The target is 23S rRNA (guanosine(2251)-2'-O)-methyltransferase RlmB from Actinomycetota.

Target sequence: MGRSSSGSLNTGARASKEHGLGGRQVEGRQAVRELLIAGTRRTSEIWIATELEGDDGVADIVALARSNRVPVQYVNGKRLDAQARTDAPQGVLAQAAEVPEIEFEALLRRQSGTPFYVAIDGVTDPGNLGAILRSCDGAGVDAVVLPRHRAVHVTPTVAKSAAGAIEHVPMSLVGGLPTALARLKEVDVWIVGLDDAADRDLFDLGDLADQGVCLVLGAEGEGLSRLVRERCDMVVAIPMLGRLSSLNVSAAAALATYEVARARRAEPAAPD

Starting binder: SRRAALRHALKQAYDDLTRRAKRFEEETGKPIPVIVEAGLEAAVRVLEKARDGDATDFEVEEARERLERLAKYIGRLMQ

The predicted pose of the binder on its target:
């Protein structure tokens, strides 16, 4: 039986399923610890550098791996570093199933209370993306919405900088942000864009912070894309009181997400 | 014409929200919500653009829909 059957190299290629969120390789002690604590993604193996065998700094990771029935392999530190995609895996690396996407319409059907979303328009730096996800987890963001076509992946660098937040923050990949934002408006979510050029103050959201809200973060320097900006119900800026005209996008995200969280935490002056 | 009808509908939504915003201030003693201010300002720009023939039907309809959502929002705040 012939194994070599095709004379054509071009198959009219299908879109690759490899355009999902990624996240299969997790590097660093904290990121691997959080992967195992969450326990939601099948983890096939953990590598620990041989010089760390018996080290107190990874003892809890070994215990978590045992509890989750994940094989631990002690490998030469140079071999582990060669596999690593970040510059500081800290002698610990894991292989896991890809980070699951939540389907966008399923996300909307599950929404309850006062939803809090973050949409990301044009942030491509892995360190910034990871820091944004960490702030989203901390501020109680219900989900992050990402455009699929921009090749924003949960690389090992993103997972490491997120410090485990990728295990806790649901992420939804959408074909286009303008359409997703329009859909959010249909379910009583206000779209608030963050842009350095805006005249309005982030800190003046007032009662809006208590409503369903989606914050939209744009690229540094370029801000929100035109179509995304057109879909915003309001655009705000962080007041800059010094010489610089903007903040790093991950710092801006922390301020914006925590302004909403702060307002929601404030006890209403309830009649009771 | 269709474009004139769209501009008229946007103007009606603008006038309605303006009335509701005034009532909100009178009844609550509070300034109108910032998002309502933003929506009214944006609607003025779209109305001016539409008068000059430079607004798309989408822009006009989007502005009208936003004003209607804002009218519902401000109504909920007054309850």
């Amino acid at each position: 039986m012939g194994r070599s059957s095709s004379g054509s190299l071009n198959t009219g290629a299908r879109a690759s399923k490899e355009h999902g969120l990624g996240g299969r390789q997790v590097e660093g002690r904290q990121a691997v610890r959080e992967l195992l604590i969450a326990g939601t993604r099948r983890t096939s193996e953990i590598w620990i550098a041989t010089e760390l065998e018996g080290d107190d700094g990874v003892a809890d990771i070994v215990a978590l791996a045992r509890s989750n029935r994940v094989p631990v392999q002690y490998v030469n530190g140079k071999r582990l570093d060669a596999q690593a995609r970040t510059d500081a895996p800290q002698g610990v690396l894991a292989q896991a199933a890809e980070v699951p996407e939540i389907e966008f319409e399923a996300l909307l059907r599950r929404q309850s209370g006062t939803p809090f979303y973050v949409a990301i328009d044009g942030v491509t730096d892995p360190g910034n993306l990871g820091a944004i996800l960490r702030s989203c987890d901390g501020a109680g963001v219900d989900a992050v919405v990402l455009p699929r076509h921009r090749a924003v992946h949960v690389t090992p660098t993103v997972a490491k900088s997120a410090a485990g937040a990728i295990e806790h923050v649901p992420m939804s990949l959408v074909g286009g942000l303008p359409t997703a934002l329009a859909r959010l408006k249909e379910v009583d979510v206000w779209i608030v864009g963050l842009d350095d050029a805006a005249d309005r103050d982030l800190f003046d959201l007032g009662d809006l912070a208590d409503q369903g809200v989606c914050l939209v973060l744009g690229a540094e320097g370029e801000g929100l894309s035109r179509l995304v900006r057109e879909r915003c119900d309001m655009v705000v800026a962080i007041p800059m009181l010094g010489r610089l005209s903007s903040l790093n996008v991950s710092a801006a995200a922390a301020l914006a997400t925590y302004e909403v969280a702060r307002a929601r935490r404030a006890e209403p002056a309830a009649p009771d | 014409s269709r474009r004139a009808a769209l501009r008229h509908a946007l103007k009606q939504a603008y006038d309605d929200l303006t009335r509701r915003a005034k009532r909100f201030e009178e009844e609550t003693g509070k300034p109108i919500p910032v998002i309502v201010e933003a929506g009214l300002e944006a609607a003025v720009r779209v109305l001016e653009k539409a008068r000059d023939g430079d607004a798309t039907d989408f822009e006009v309809e989007e502005a009208r829909e936003r004003l209607e959502r804002l009218a519902k929002y401000i109504g909920r705040l007054m309850q």

All structures and binding effects described here are predicted, not measured.

## Variant 1: E37R, F58Y

In the starting binder, E37 forms a salt bridge with target R200, and F58 rests against target R231. With E37R and F58Y together, predicted binding is essentially unchanged, and the starting design remains the incumbent. R37 hardly reaches R200, while Y58 keeps the packing and adds a hydrogen bond to R231. The gain may offset the loss, or both may be minor.

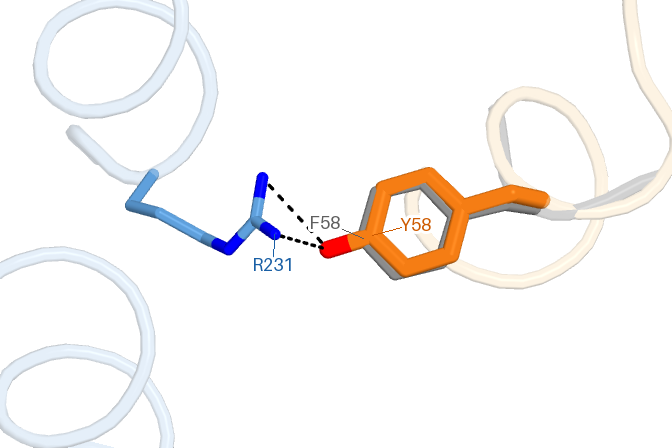
F58Y beside target R231, with the old side chain gray, the new one orange and target residues blue. Each close-up shows one of several predicted models, with close polar atoms joined by dashes; the text goes by what most predictions agree on, which may be fewer bonds.

## Variant 2: R69K, L70F, R76D

Binder R69 lies against target K185 and W190, hydrogen-bonds to the V189 backbone and pairs with D233. L70 also touches W190, and R76 grazes target Q211. Substituting all three is computed to be strongly unfavorable, and the incumbent stays. No reliable binding mode emerges. Lysine keeps the charge but lacks arginine's flat, multiply hydrogen-bonding head, which may matter here, though the other substitutions could be responsible.

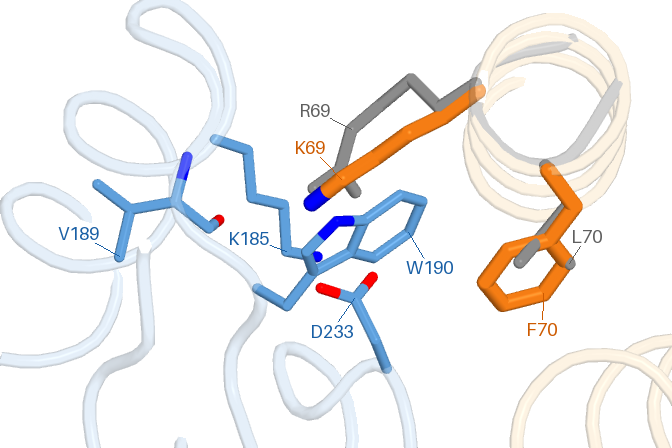
R69K and L70F, overlaid on the incumbent's pose, with target K185, V189, W190 and D233.

## Variant 3: R66V, R69G, L70F

This variant changes R69 and L70 along with binder R66, which bonds to the target's C232 backbone and forms a salt bridge with D233. Predicted binding is greatly reduced, and the variant is dropped. The binder finds no convincing placement, plausibly because neither arginine remains to pair with D233.

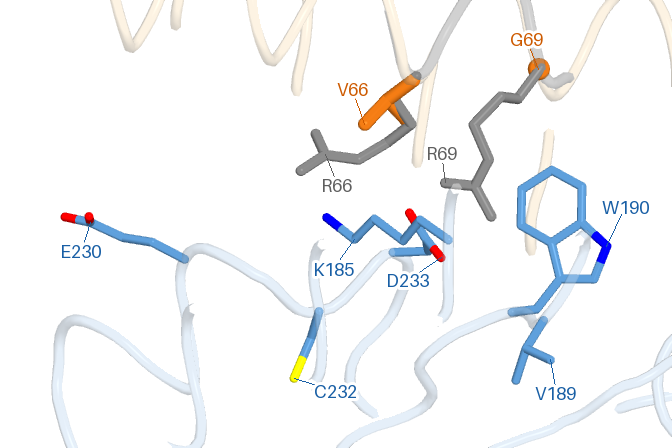
R66V and R69G, overlaid on the incumbent's pose, near target K185, W190, C232 and D233.

## Variant 4: A38E, Y73R

Binder A38 sits against target R200 and M234, and Y73 against W190 and Q211. With both made charged, the modelled interface deteriorates sharply, so neither substitution is kept. The pose is too uncertain to assign contacts. Glutamate might seem a partner for R200, but it would also put a charge beside the nonpolar M234, while arginine removes the ring next to W190.

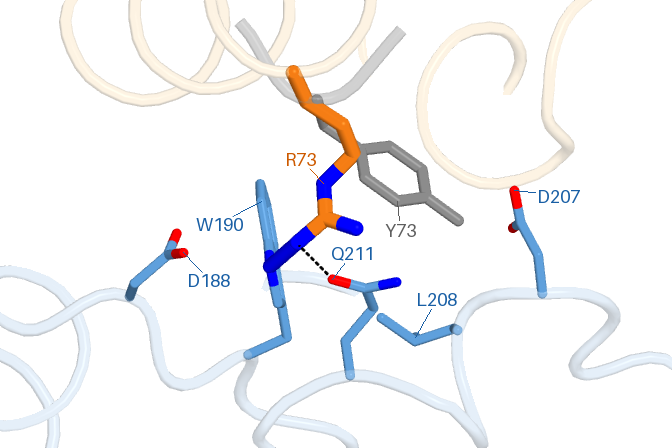
Y73R with target W190, D207, L208 and Q211.

## Variant 5: E37P, R66A, Y73F

These substitutions replace binder E37 and R66, the salt-bridge partners of target R200 and D233, and Y73, the neighbor of W190 and Q211. The variant is predicted to bind more weakly and is set aside. F73 preserves the ring's packing, but P37 scarcely meets R200 and A66 has no lasting contact. Binder F58 and E62 also lose target R231 and K185, respectively. The missing salt bridges and a proline within a helix are both plausible causes.

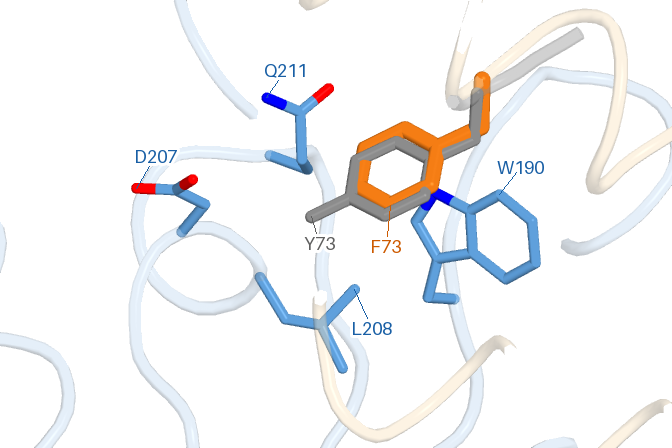
Y73F with target W190, D207, L208 and Q211.

## Variant 6: K11R, Y73F

Here Y73, which lies on target W190 and Q211, changes alongside binder K11, which has no persistent target contact. Predicted binding is about the same, and the incumbent stands. R11 stays clear of the target, while F73 keeps both contacts and, along with binder L77, reaches target D207. The hydroxyl seems dispensable in this background, so variant 5 probably suffers from its other substitutions.

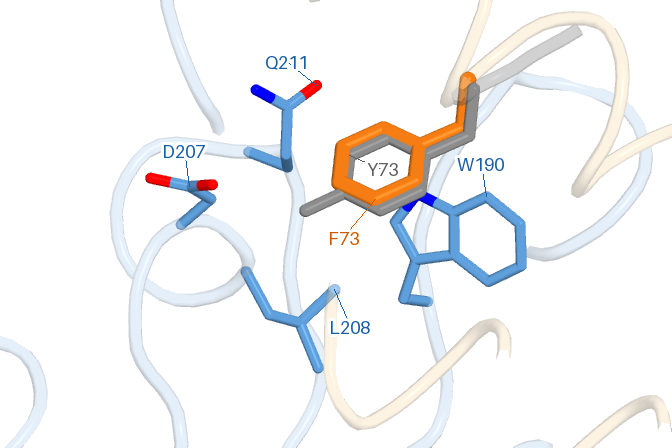
Y73F among target W190, D207, L208 and Q211.

## Variant 7: V34H, E62D

Binder V34 contacts target R200 and M234, and E62 forms a salt bridge with target K185. The pair of substitutions is computed to be roughly neutral and is not retained. H34 moves onto target D204, and the shorter D62 only just reaches K185. Binder A38 loses M234, while R66 gains a hydrogen bond to the D233 backbone, so the changes may balance.

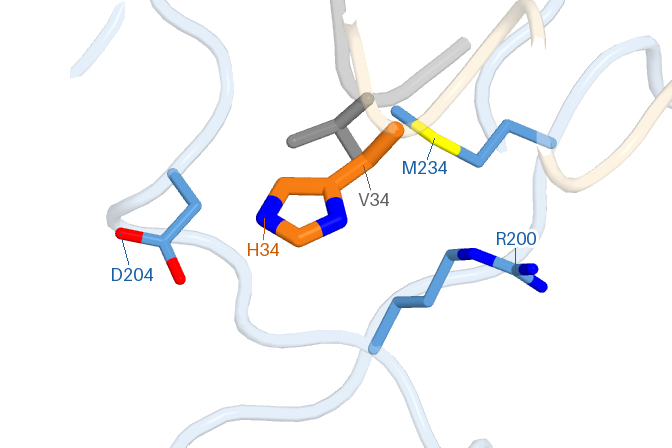
V34H near target R200, D204 and M234.

## Variant 8: F24Y, P31K, V34T

Of these binder positions, only V34 makes steady target contact, with R200 and M234. F24 belongs to the first helix and P31 to the following loop. The modelled interface improves, and this variant becomes the incumbent. Threonine, close to valine in shape, retains the packing and adds a hydrogen bond to the target's D204 backbone. Binder E62 also gains a salt bridge with target R231. T34 offers the most direct explanation, but Y24 and K31 could contribute without touching the target.

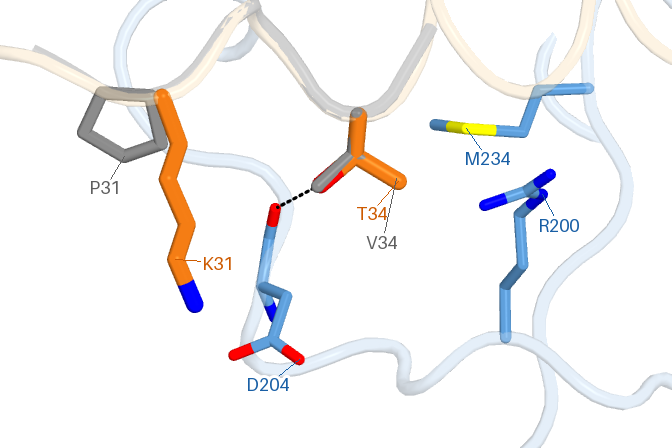
V34T and P31K, with target R200, D204 and M234.

## Variant 9: E37R, F58E

In the new incumbent, E37 still pairs with target R200 and F58 still leans on R231. Predicted binding is reduced by these substitutions, and both are discarded. R37 again makes little contact, E58 fails to engage R231 despite its complementary charge, and binder R66 loses its bond to the C232 backbone. Since E37R is tolerated alongside tyrosine in variant 1, loss of the ring is the likelier cause, although the backgrounds differ.

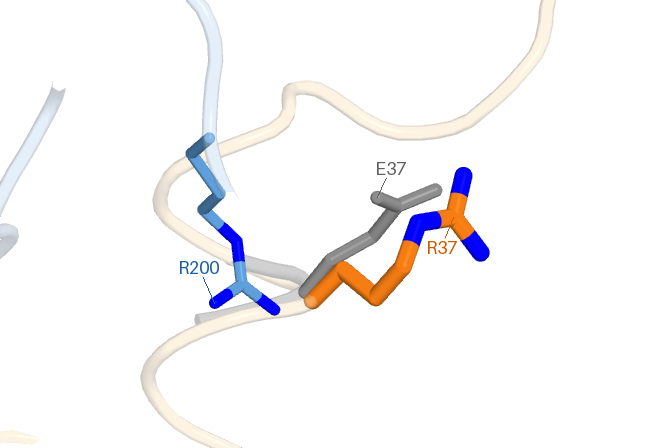
E37R beside target R200.

## Variant 10: A38W, F58D

Binder A38 fits against target R200 and M234, and F58 against R231. This variant is predicted to bind much more weakly, leaving the incumbent in place. W38 extends its reach to target D204 and V236, but binder T34 loses M234, E37 loses its salt bridge, and R45 comes near the like-charged R200. D58 makes no stable contact. The tryptophan probably displaces useful neighbors, compounding the loss of the ring at 58.

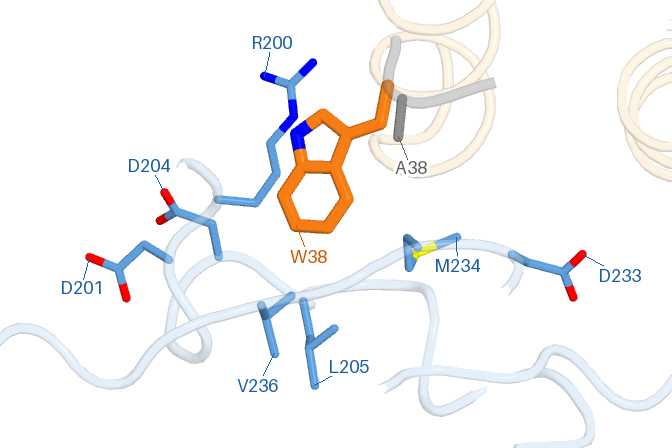
A38W with target R200, D204, M234 and V236.

## Variant 11: T34N, L70H

Binder T34 combines packing against target R200 and M234 with a hydrogen bond to the D204 backbone, while L70 touches W190. Changing both is computed to be highly unfavorable, and neither change is carried forward. N34 keeps only the hydrogen bond, and H70 still meets W190. The binder shifts, separating F58 from R231 and breaking the salt bridges of E62. Losing threonine's methyl or introducing a polar ring at 70 could each disturb the fit.

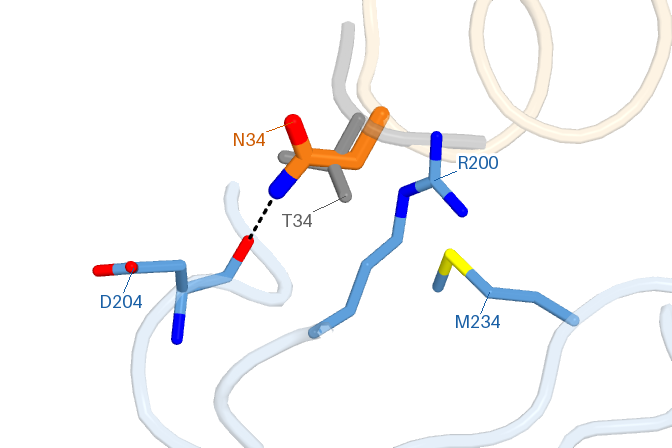
T34N near target R200, D204 and M234.

## Variant 12: Y24R, A38W, R69S

Binder Y24 has no regular target contact, A38 adjoins R200 and M234, and R69 engages K185, V189, W190 and D233. The modelled interface deteriorates severely, and the incumbent is retained. No dependable pose is found. Crowding at 38 and a serine too short to replace R69 are both reasonable suspects.

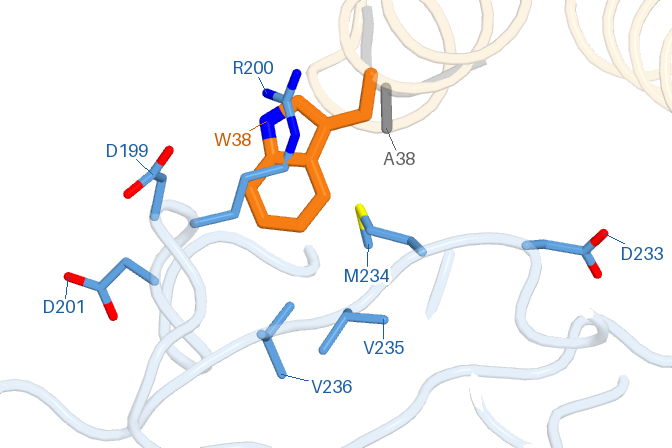
A38W, overlaid on the incumbent's pose, near target R200, D233, M234 and V236.

## Variant 13: R20L, L70G

Binder R20, in the first helix, makes no sustained target contact, whereas L70 lies against target W190. Predicted binding is improved, making this the new incumbent. L20 remains off the interface and G70 hardly touches W190. Binder I35 now reaches target D233 and Y73 hydrogen-bonds to the D207 backbone, though R69 loses its bond to V189 and E62 approaches the like-charged D233. Removing bulk may let the helices settle differently, consistent with the poor predictions for variants carrying F70 or H70. An indirect effect of L20 is also possible.

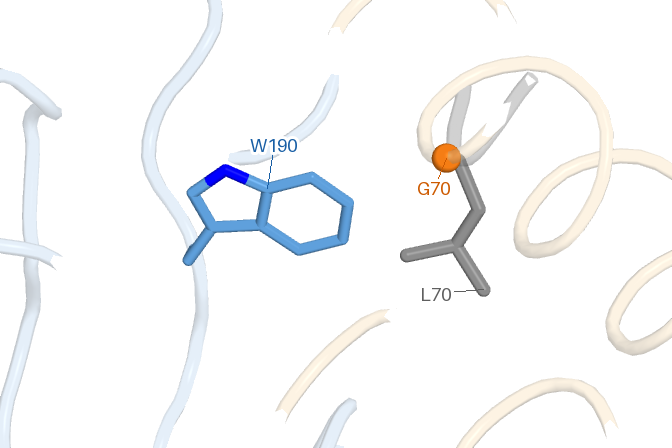
L70G beside target W190.

## Variant 14: A38W, E62R, R69W

Binder A38 contacts target R200 and M234, E62 pairs with K185, and R69 lies on K185 and W190 while pairing with D233. Predicted binding is drastically reduced, so the incumbent stays. The complex has no trustworthy pose. Added bulk, a positive charge facing K185 and the loss of R69's salt bridge could all contribute.

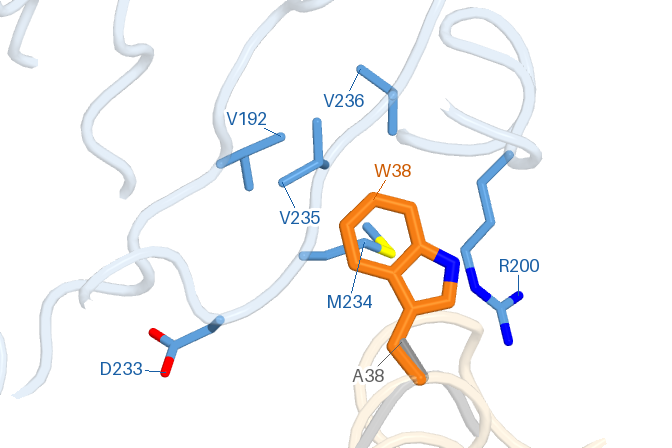
A38W, overlaid on the incumbent's pose, with target V192, R200, M234 and V236.

## Variant 15: D16N, V60L

Neither binder D16, in the first helix, nor V60, in the third, has a steady target contact. The variant is predicted to bind more tightly and becomes the incumbent. N16 and L60 are also off the interface, so their contacts do not explain the gain. An effect on the binder's own packing or charge is conceivable.

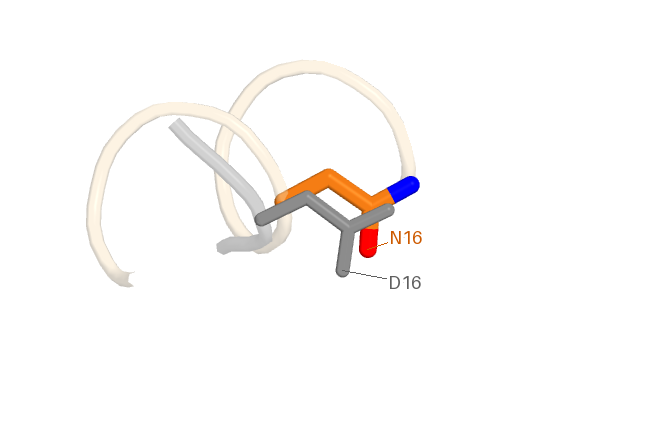
D16N, with no target residue close enough to be drawn.

## What the predictions favor

Variant 15 is the best design overall, with a confidently modelled interface and predicted binding far better than at the start. It carries D16N, R20L, F24Y, P31K, V34T, V60L and L70G.

Final binder: SRRAALRHALKQAYDNLTRLAKRYEEETGKKIPTIVEAGLEAAVRVLEKARDGDATDFELEEARERLERGAKYIGRLMQ

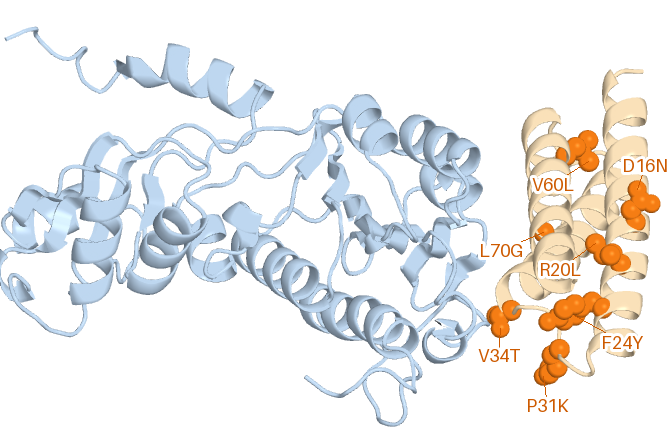
The final complex, with the target pale blue, the binder pale orange and side chains that differ from the start as orange spheres.

The predictions favor a binder that covers target W190, L208 and M234 with nonpolar groups and complements the surrounding charges. Because the substitutions come in groups, individual preferences are inferences.

On the binder's second helix, I35 spans that nonpolar patch and a small A38 fits beside M234. Threonine suits position 34, packing against M234 and, in the final model, hydrogen-bonding to target D207. Acidic E37 and E41 pair with target R200, although E37 appears replaceable.

On the third helix, the predictions favor arginines at 66 and 69 for target D233, an aromatic ring at 58 against R231, and another at 73 against W190 and Q211. Binder E62 pairs with target K185, though aspartate seems tolerated, and R76 hydrogen-bonds to Q211. Position 70 appears to need no side chain.

The substitutions to avoid are those found only in variants with weaker predicted binding, chiefly bulk or charge at 38, acids at 58, rings at 70, arginine at 73, and any tested replacement of R66 or R69.